How does a binder grip a helical surface where charged and polar side chains, which are costly to strip of water, alternate with hydrophobic ones? That is the problem at this site on the TrfB transcriptional repressor protein domain-containing protein from Acidovorax, which also takes in a loop at the start of the chain.

The target sequence is: MTQGEFVPVSIPEFEALQHLLQRTLSADRIAAARMVMVDGNSYQEAADKFAVTRQAVWKTVQRMRETLQVYKEACVIEEAAIERTLPRGWRRATITAPAAIVERSLAEAQAAHQARLHQVAEAGAALLATSSLRRRSTDWQ

The starting binder is a nanobody: QLQLVESGGGLVQAGGSMRLSCAASRNLDFIPMGWHRQAPGKQRELVAKIDYGGTDYADSVKGRFTISRDNTKNTVYLQMNSLKVEDTAVYYCAAYFIIINGNYWGQGTQVTVSS

Numbering runs sequentially along each chain, with no antibody scheme. All structures and outcomes here are predictions from a model, untested by experiment. Each mutant is made from, and compared with, the best design so far, called the incumbent.

What happens with alanine in place of Phe97 and tryptophan in place of Ile99, both in the binder's CDR3 loop? The mutant is predicted to bind more weakly. In the incumbent, Phe97 rests on the target's Glu73 and Val76, and Ile99 fits among its Val70, Glu73, Ala74 and Ile77. The mutant cannot be placed reliably, so a gap left by alanine or crowding by tryptophan is only conjecture.

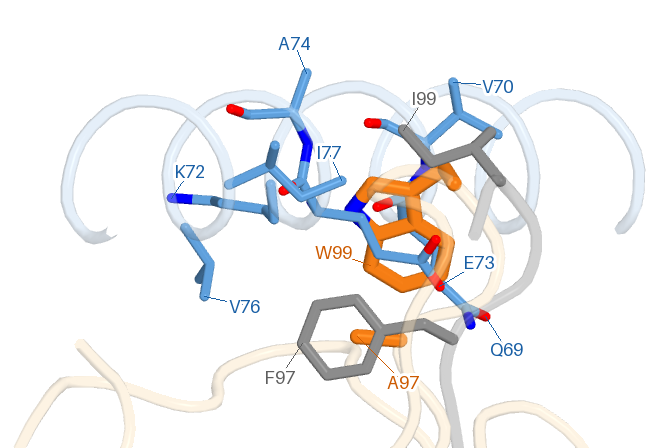
Alanine in place of Phe97 and tryptophan in place of Ile99 are overlaid on the earlier pose near target Glu73, Val76 and Ile77, with old side chains gray, new ones orange and target residues blue. In every panel, a dashed line is a polar contact in that particular model; the text follows the consensus of the predictions, so the two can differ.

How about glycine in place of Phe30 in CDR1, with histidine in place of Gly53 in CDR2? This pair comes out ahead in the prediction and becomes the incumbent. Phe30 lies against the target's Val9, Glu13, Leu68 and Lys72, whereas glycine only grazes its Gln69 and Lys72. Position 53 trades a faint touch on target Arg65 for faint ones on Phe6 and Gln62. Elsewhere, binder Arg26 and Ile98 gain packing while some polar bonds disappear, so the contacts offer no clear explanation.

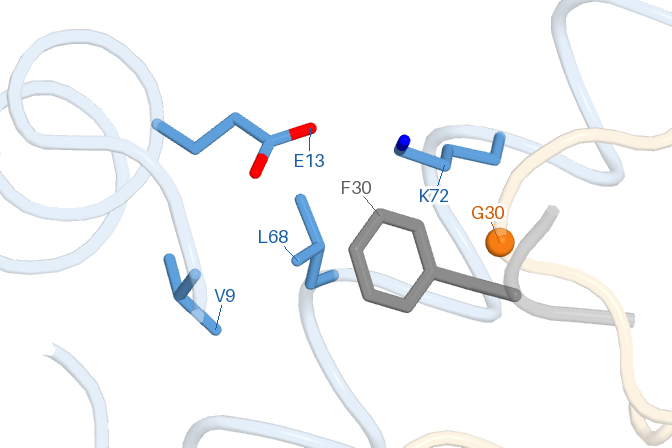
Glycine in place of Phe30 is shown beside target Val9, Glu13, Leu68 and Lys72.

What follows from aspartate in place of Leu28 in CDR1 and arginine in place of Gly54 in CDR2? Together they are expected to reduce affinity. Leu28 covers the target's Val76, while Gly54 brushes its Glu5. No dependable structure emerges, but a carboxylate would plausibly be a poor partner for valine.

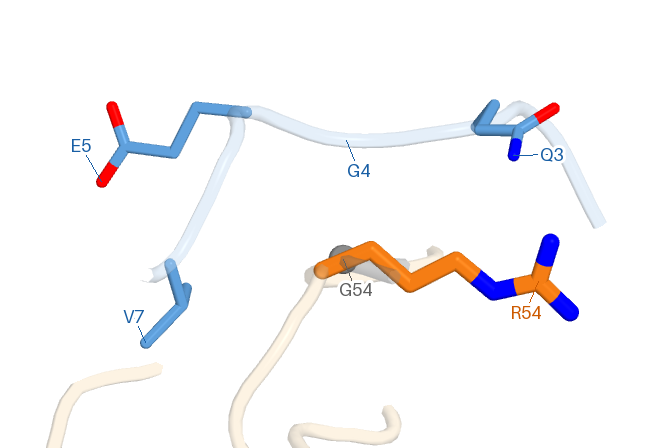
Arginine in place of Gly54 appears near target Gln3, Gly4 and Glu5.

How does CDR3 respond to leucine in place of Tyr96 and histidine in place of Ile98? Predicted binding is much weaker. The incumbent's backbone hydrogen-bonds to target Gln69 at position 96 and to target Glu73 at 98, and Ile98 leans on the target's Gln69 and Val70. The mutant's placement is uncertain, though new side chains could disturb the loop shape behind those bonds.

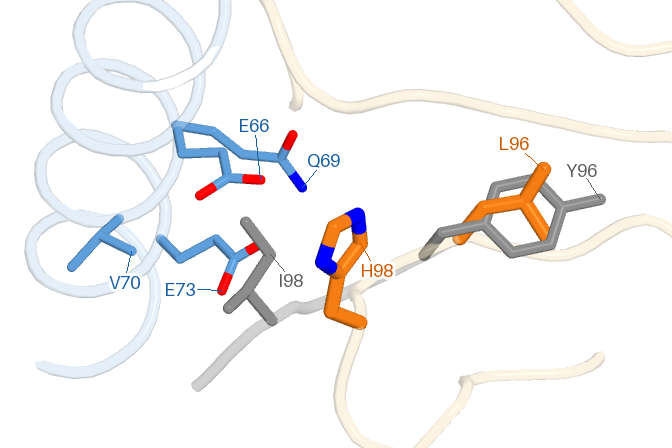
Leucine in place of Tyr96 and histidine in place of Ile98 are overlaid on the earlier pose by target Gln69, Val70 and Glu73.

And asparagine in place of Gly54, with arginine in place of Ile98? This mutant falls far behind in the prediction, with no convincing bound arrangement. Gly54 has little contact to lose, whereas arginine puts a charge where Ile98 meets the target's hydrophobic Val70. That mismatch may matter, but either mutation could be responsible.

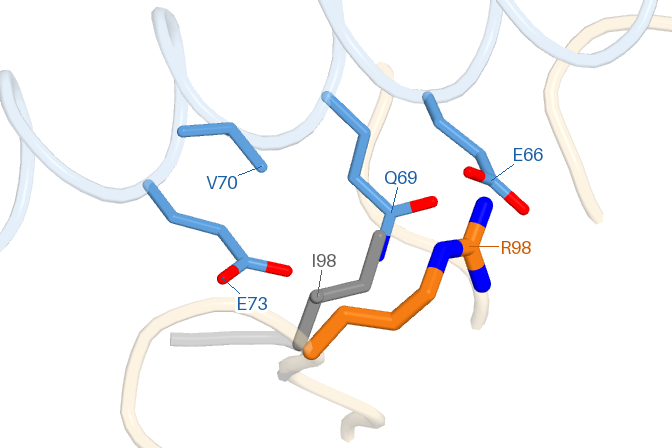
Arginine in place of Ile98 is superimposed on the earlier pose near target Glu66, Val70 and Glu73.

What of glutamine in place of Tyr52 in CDR2 and tryptophan in place of Tyr96? They are expected to reduce affinity sharply. Tyr52 hydrogen-bonds to the target's Gln62 and lies against its Arg65. Glutamine can hydrogen-bond too, but lacks an aromatic face for arginine to rest on. With no reliable pose and position 96 also changed, this explanation is tentative.

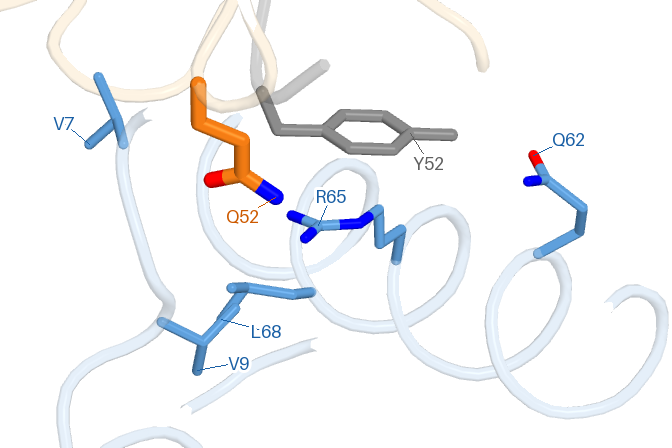
Glutamine in place of Tyr52 is overlaid on the earlier pose beside target Gln62 and Arg65.

Where do tyrosine in place of Ile98 and asparagine in place of Ile99 leave the design? It comes out behind in the prediction. Both isoleucines contact the helix around target Val70, and their backbones bond to its Glu73. Although the mutant's position is unresolved, a bulky ring and a polar amide probably suit this patch less well than branched hydrocarbons.

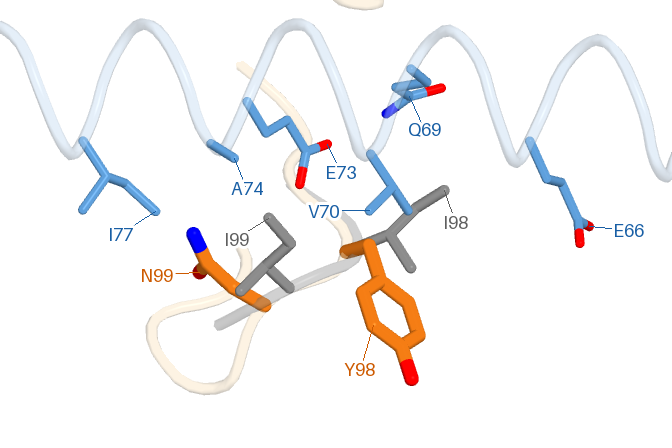
Tyrosine in place of Ile98 and asparagine in place of Ile99 are laid onto the earlier pose near target Val70, Glu73 and Ile77.

What do threonine in place of Pro32 in CDR1 and aspartate in place of Tyr52 do? The mutant is predicted to bind far more weakly. In the incumbent, Pro32 sits against target Gln69 and Tyr52 against target Arg65. Aspartate might pair with that arginine, but no trustworthy pose supports the idea. Losing the aromatic ring, proline's rigidity or both may be the cost.

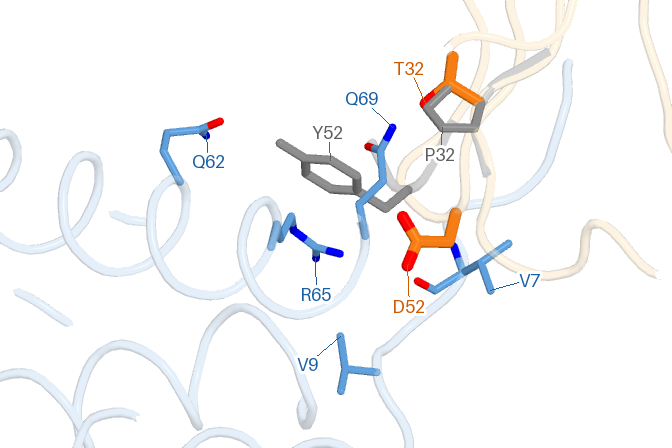
Threonine in place of Pro32 and aspartate in place of Tyr52 are overlaid on the earlier pose by target Arg65 and Gln69.

How does CDR2 fare with tryptophan in place of Tyr52 and leucine in place of Thr55? The mutations are expected to enhance affinity, and both are carried forward. Trp52 gives up the hydrogen bond to target Gln62 but spreads across the target's Phe6, Gln62 and Arg65. Leu55 keeps threonine's contact with target Gln3 and adds its neighbor Thr2. Broader packing seems to outweigh the lost bond.

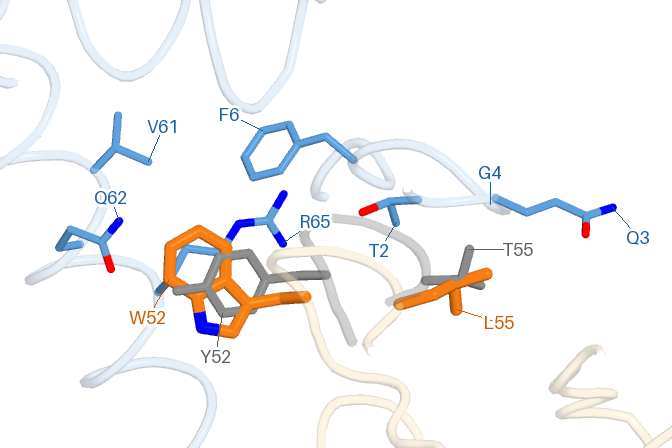
Tryptophan in place of Tyr52 and leucine in place of Thr55 are shown with target Thr2, Gln3, Phe6 and Arg65.

What if CDR1 has phenylalanine in place of Arg26 and valine in place of Ile31? Predicted affinity drops. Arg26 touches target Ala80 and forms a salt bridge with target Glu83, which phenylalanine exchanges for packing on the target's Val76. Ile31 lies along target Lys72 and Glu73, but the shorter valine merely skims Val76, a contact that binder Leu28 now loses. Lost charge pairing and looser packing may both contribute.

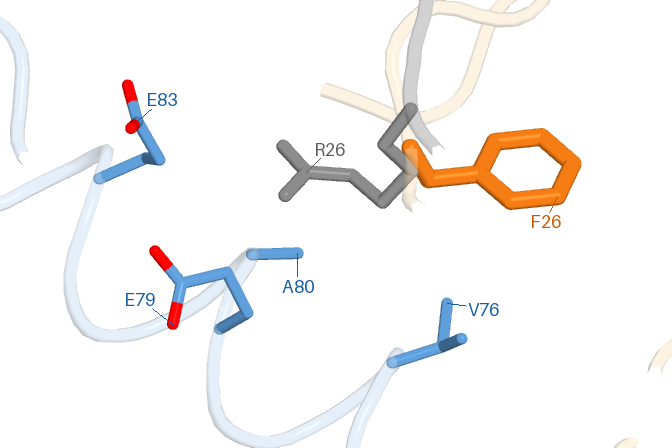
Phenylalanine in place of Arg26 appears beside target Val76, Glu79, Ala80 and Glu83.

What comes of asparagine in place of Ile31 together with tyrosine in place of Ile98? This mutant trails far behind in the prediction. The isoleucines cover adjoining parts of the target helix, Lys72 and Glu73 for one, Gln69 and Val70 for the other. No credible pose results, but even charged residues have nonpolar stems, which isoleucine may cover better than asparagine does.

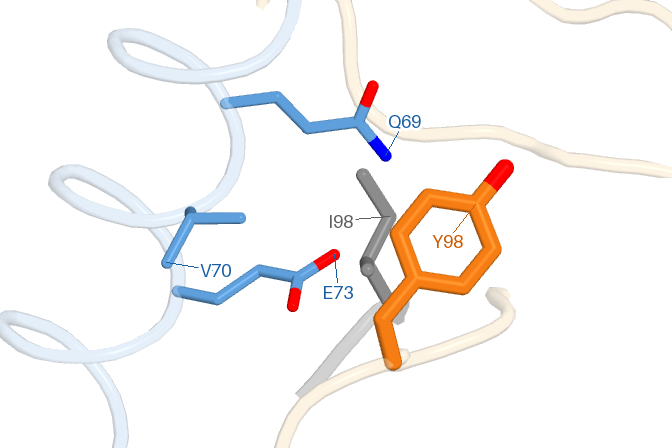
Tyrosine in place of Ile98 is drawn with target Gln69, Val70 and Glu73.

How do threonine in place of Trp52 and phenylalanine in place of Leu55 compare with the incumbent? They are expected to reduce affinity greatly. Threonine loses tryptophan's broad footprint and just reaches the target's Val7 and Pro8, while position 55 moves from target Thr2 and Gln3 to Glu5. The binder shifts, and its His53 now hydrogen-bonds to and rests on target Arg65, apparently without making up the loss.

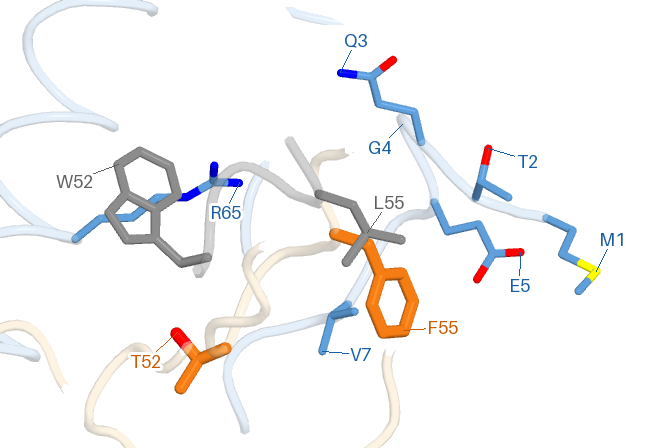
Threonine in place of Trp52 and phenylalanine in place of Leu55 appear with target Gln3, Glu5, Val7 and Arg65.

What about tyrosine in place of both Gly30 and Gly54? The mutant is predicted to bind much more tightly and takes over as incumbent. Neither glycine has much contact. Tyr30 settles against the target's Val9, Glu13 and Leu68, as the original phenylalanine does, and adds a hydrogen bond to Glu13. Tyr54 meets the target's Met1, Gln3 and Arg65 and hydrogen-bonds to its Tyr43. Binder Asp51 gains a salt bridge to target Arg65 and Trp52 a bond to the backbone of target Val7, although some CDR1 contacts vanish. Both tyrosines plausibly help by combining packing with a polar bond, but their shares cannot be separated.

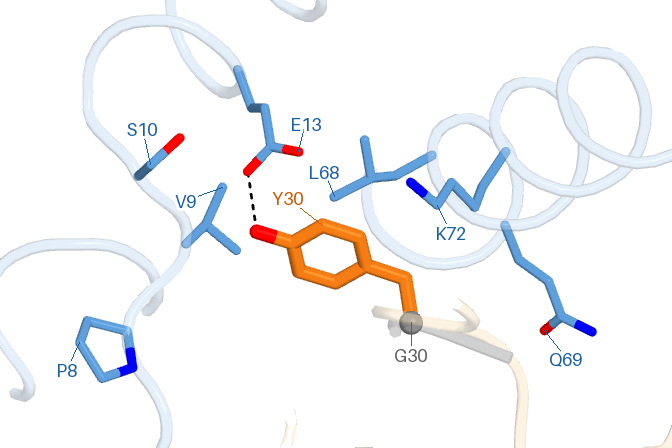
Tyrosine in place of Gly30 is shown among target Val9, Glu13, Leu68 and Lys72.

What is the effect of threonine in place of Arg26 and tyrosine in place of Phe97? Modelled binding weakens. Arg26 now forms salt bridges with the target's Glu79 and Glu83, whereas threonine offers an uncharged hydrogen bond to Glu79 and contact with target Val76. Tyr97 stays on target Glu73 but leaves Val76. The missing charge is a likely contributor.

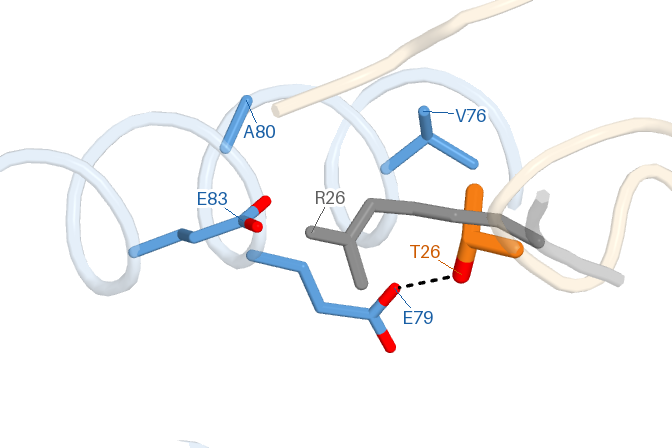
Threonine in place of Arg26 is drawn near target Val76, Glu79 and Glu83.

And serine in place of Tyr54, with asparagine in place of Leu55? The pair comes out far behind in the prediction. Serine forfeits tyrosine's contacts and scarcely reaches target Gly4. Asparagine makes no lasting contact, where leucine touches Gly4 and shares a backbone hydrogen bond with target Thr2. Binder Asp51 and Trp52 also lose their polar bonds to the target, suggesting that CDR2 holds on as a unit.

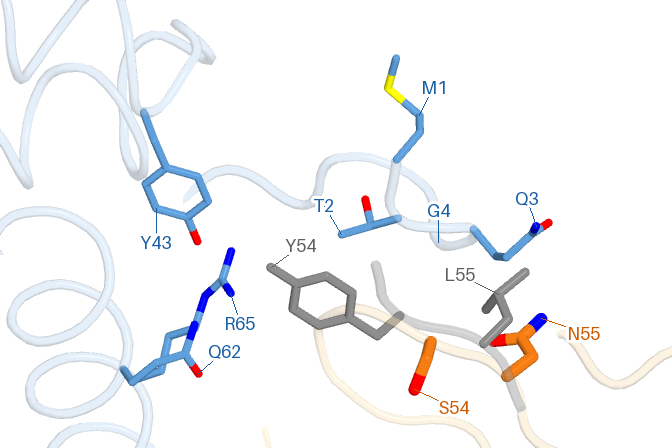
Serine in place of Tyr54 and asparagine in place of Leu55 appear with target Thr2, Gly4, Tyr43 and Arg65.

The best design overall carries Tyr30, Trp52, His53, Tyr54 and Leu55: QLQLVESGGGLVQAGGSMRLSCAASRNLDYIPMGWHRQAPGKQRELVAKIDWHYLDYADSVKGRFTISRDNTKNTVYLQMNSLKVEDTAVYYCAAYFIIINGNYWGQGTQVTVSS

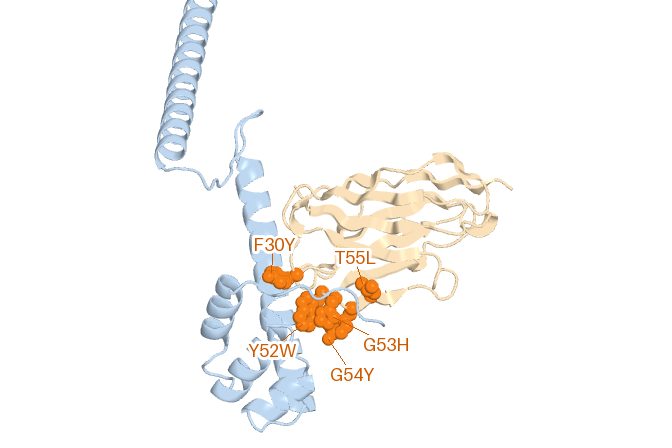
The final complex shows the target in pale blue and the binder in pale orange, with side chains that differ from the start as orange spheres.

This design is predicted to bind far more tightly than the start, with moderate confidence in its interface. Because the mutations come in pairs, preferences at single positions remain inferences.

Along the target helix from Gln69 to Ile77, the predictions favor the binder's existing nonpolar side chains: Ile31, Pro32, Phe97, Ile98 and Ile99, backed by hydrogen bonds from the CDR3 backbone. They favor arginine at binder position 26, facing the target's Glu79 and Glu83, and tyrosine at 30, reaching its Glu13. Around target Arg65 and the N-terminal loop, they favor large aromatics at binder positions 52 and 54, supported by Asp51, His53 and Leu55. They disfavor mutants that put small or polar nonaromatic side chains at 52 or 54, replace Leu55 with phenylalanine or asparagine, remove the charge at 26, or trade the CDR3 isoleucines at 98 and 99 for charged, polar or bulky aromatic residues.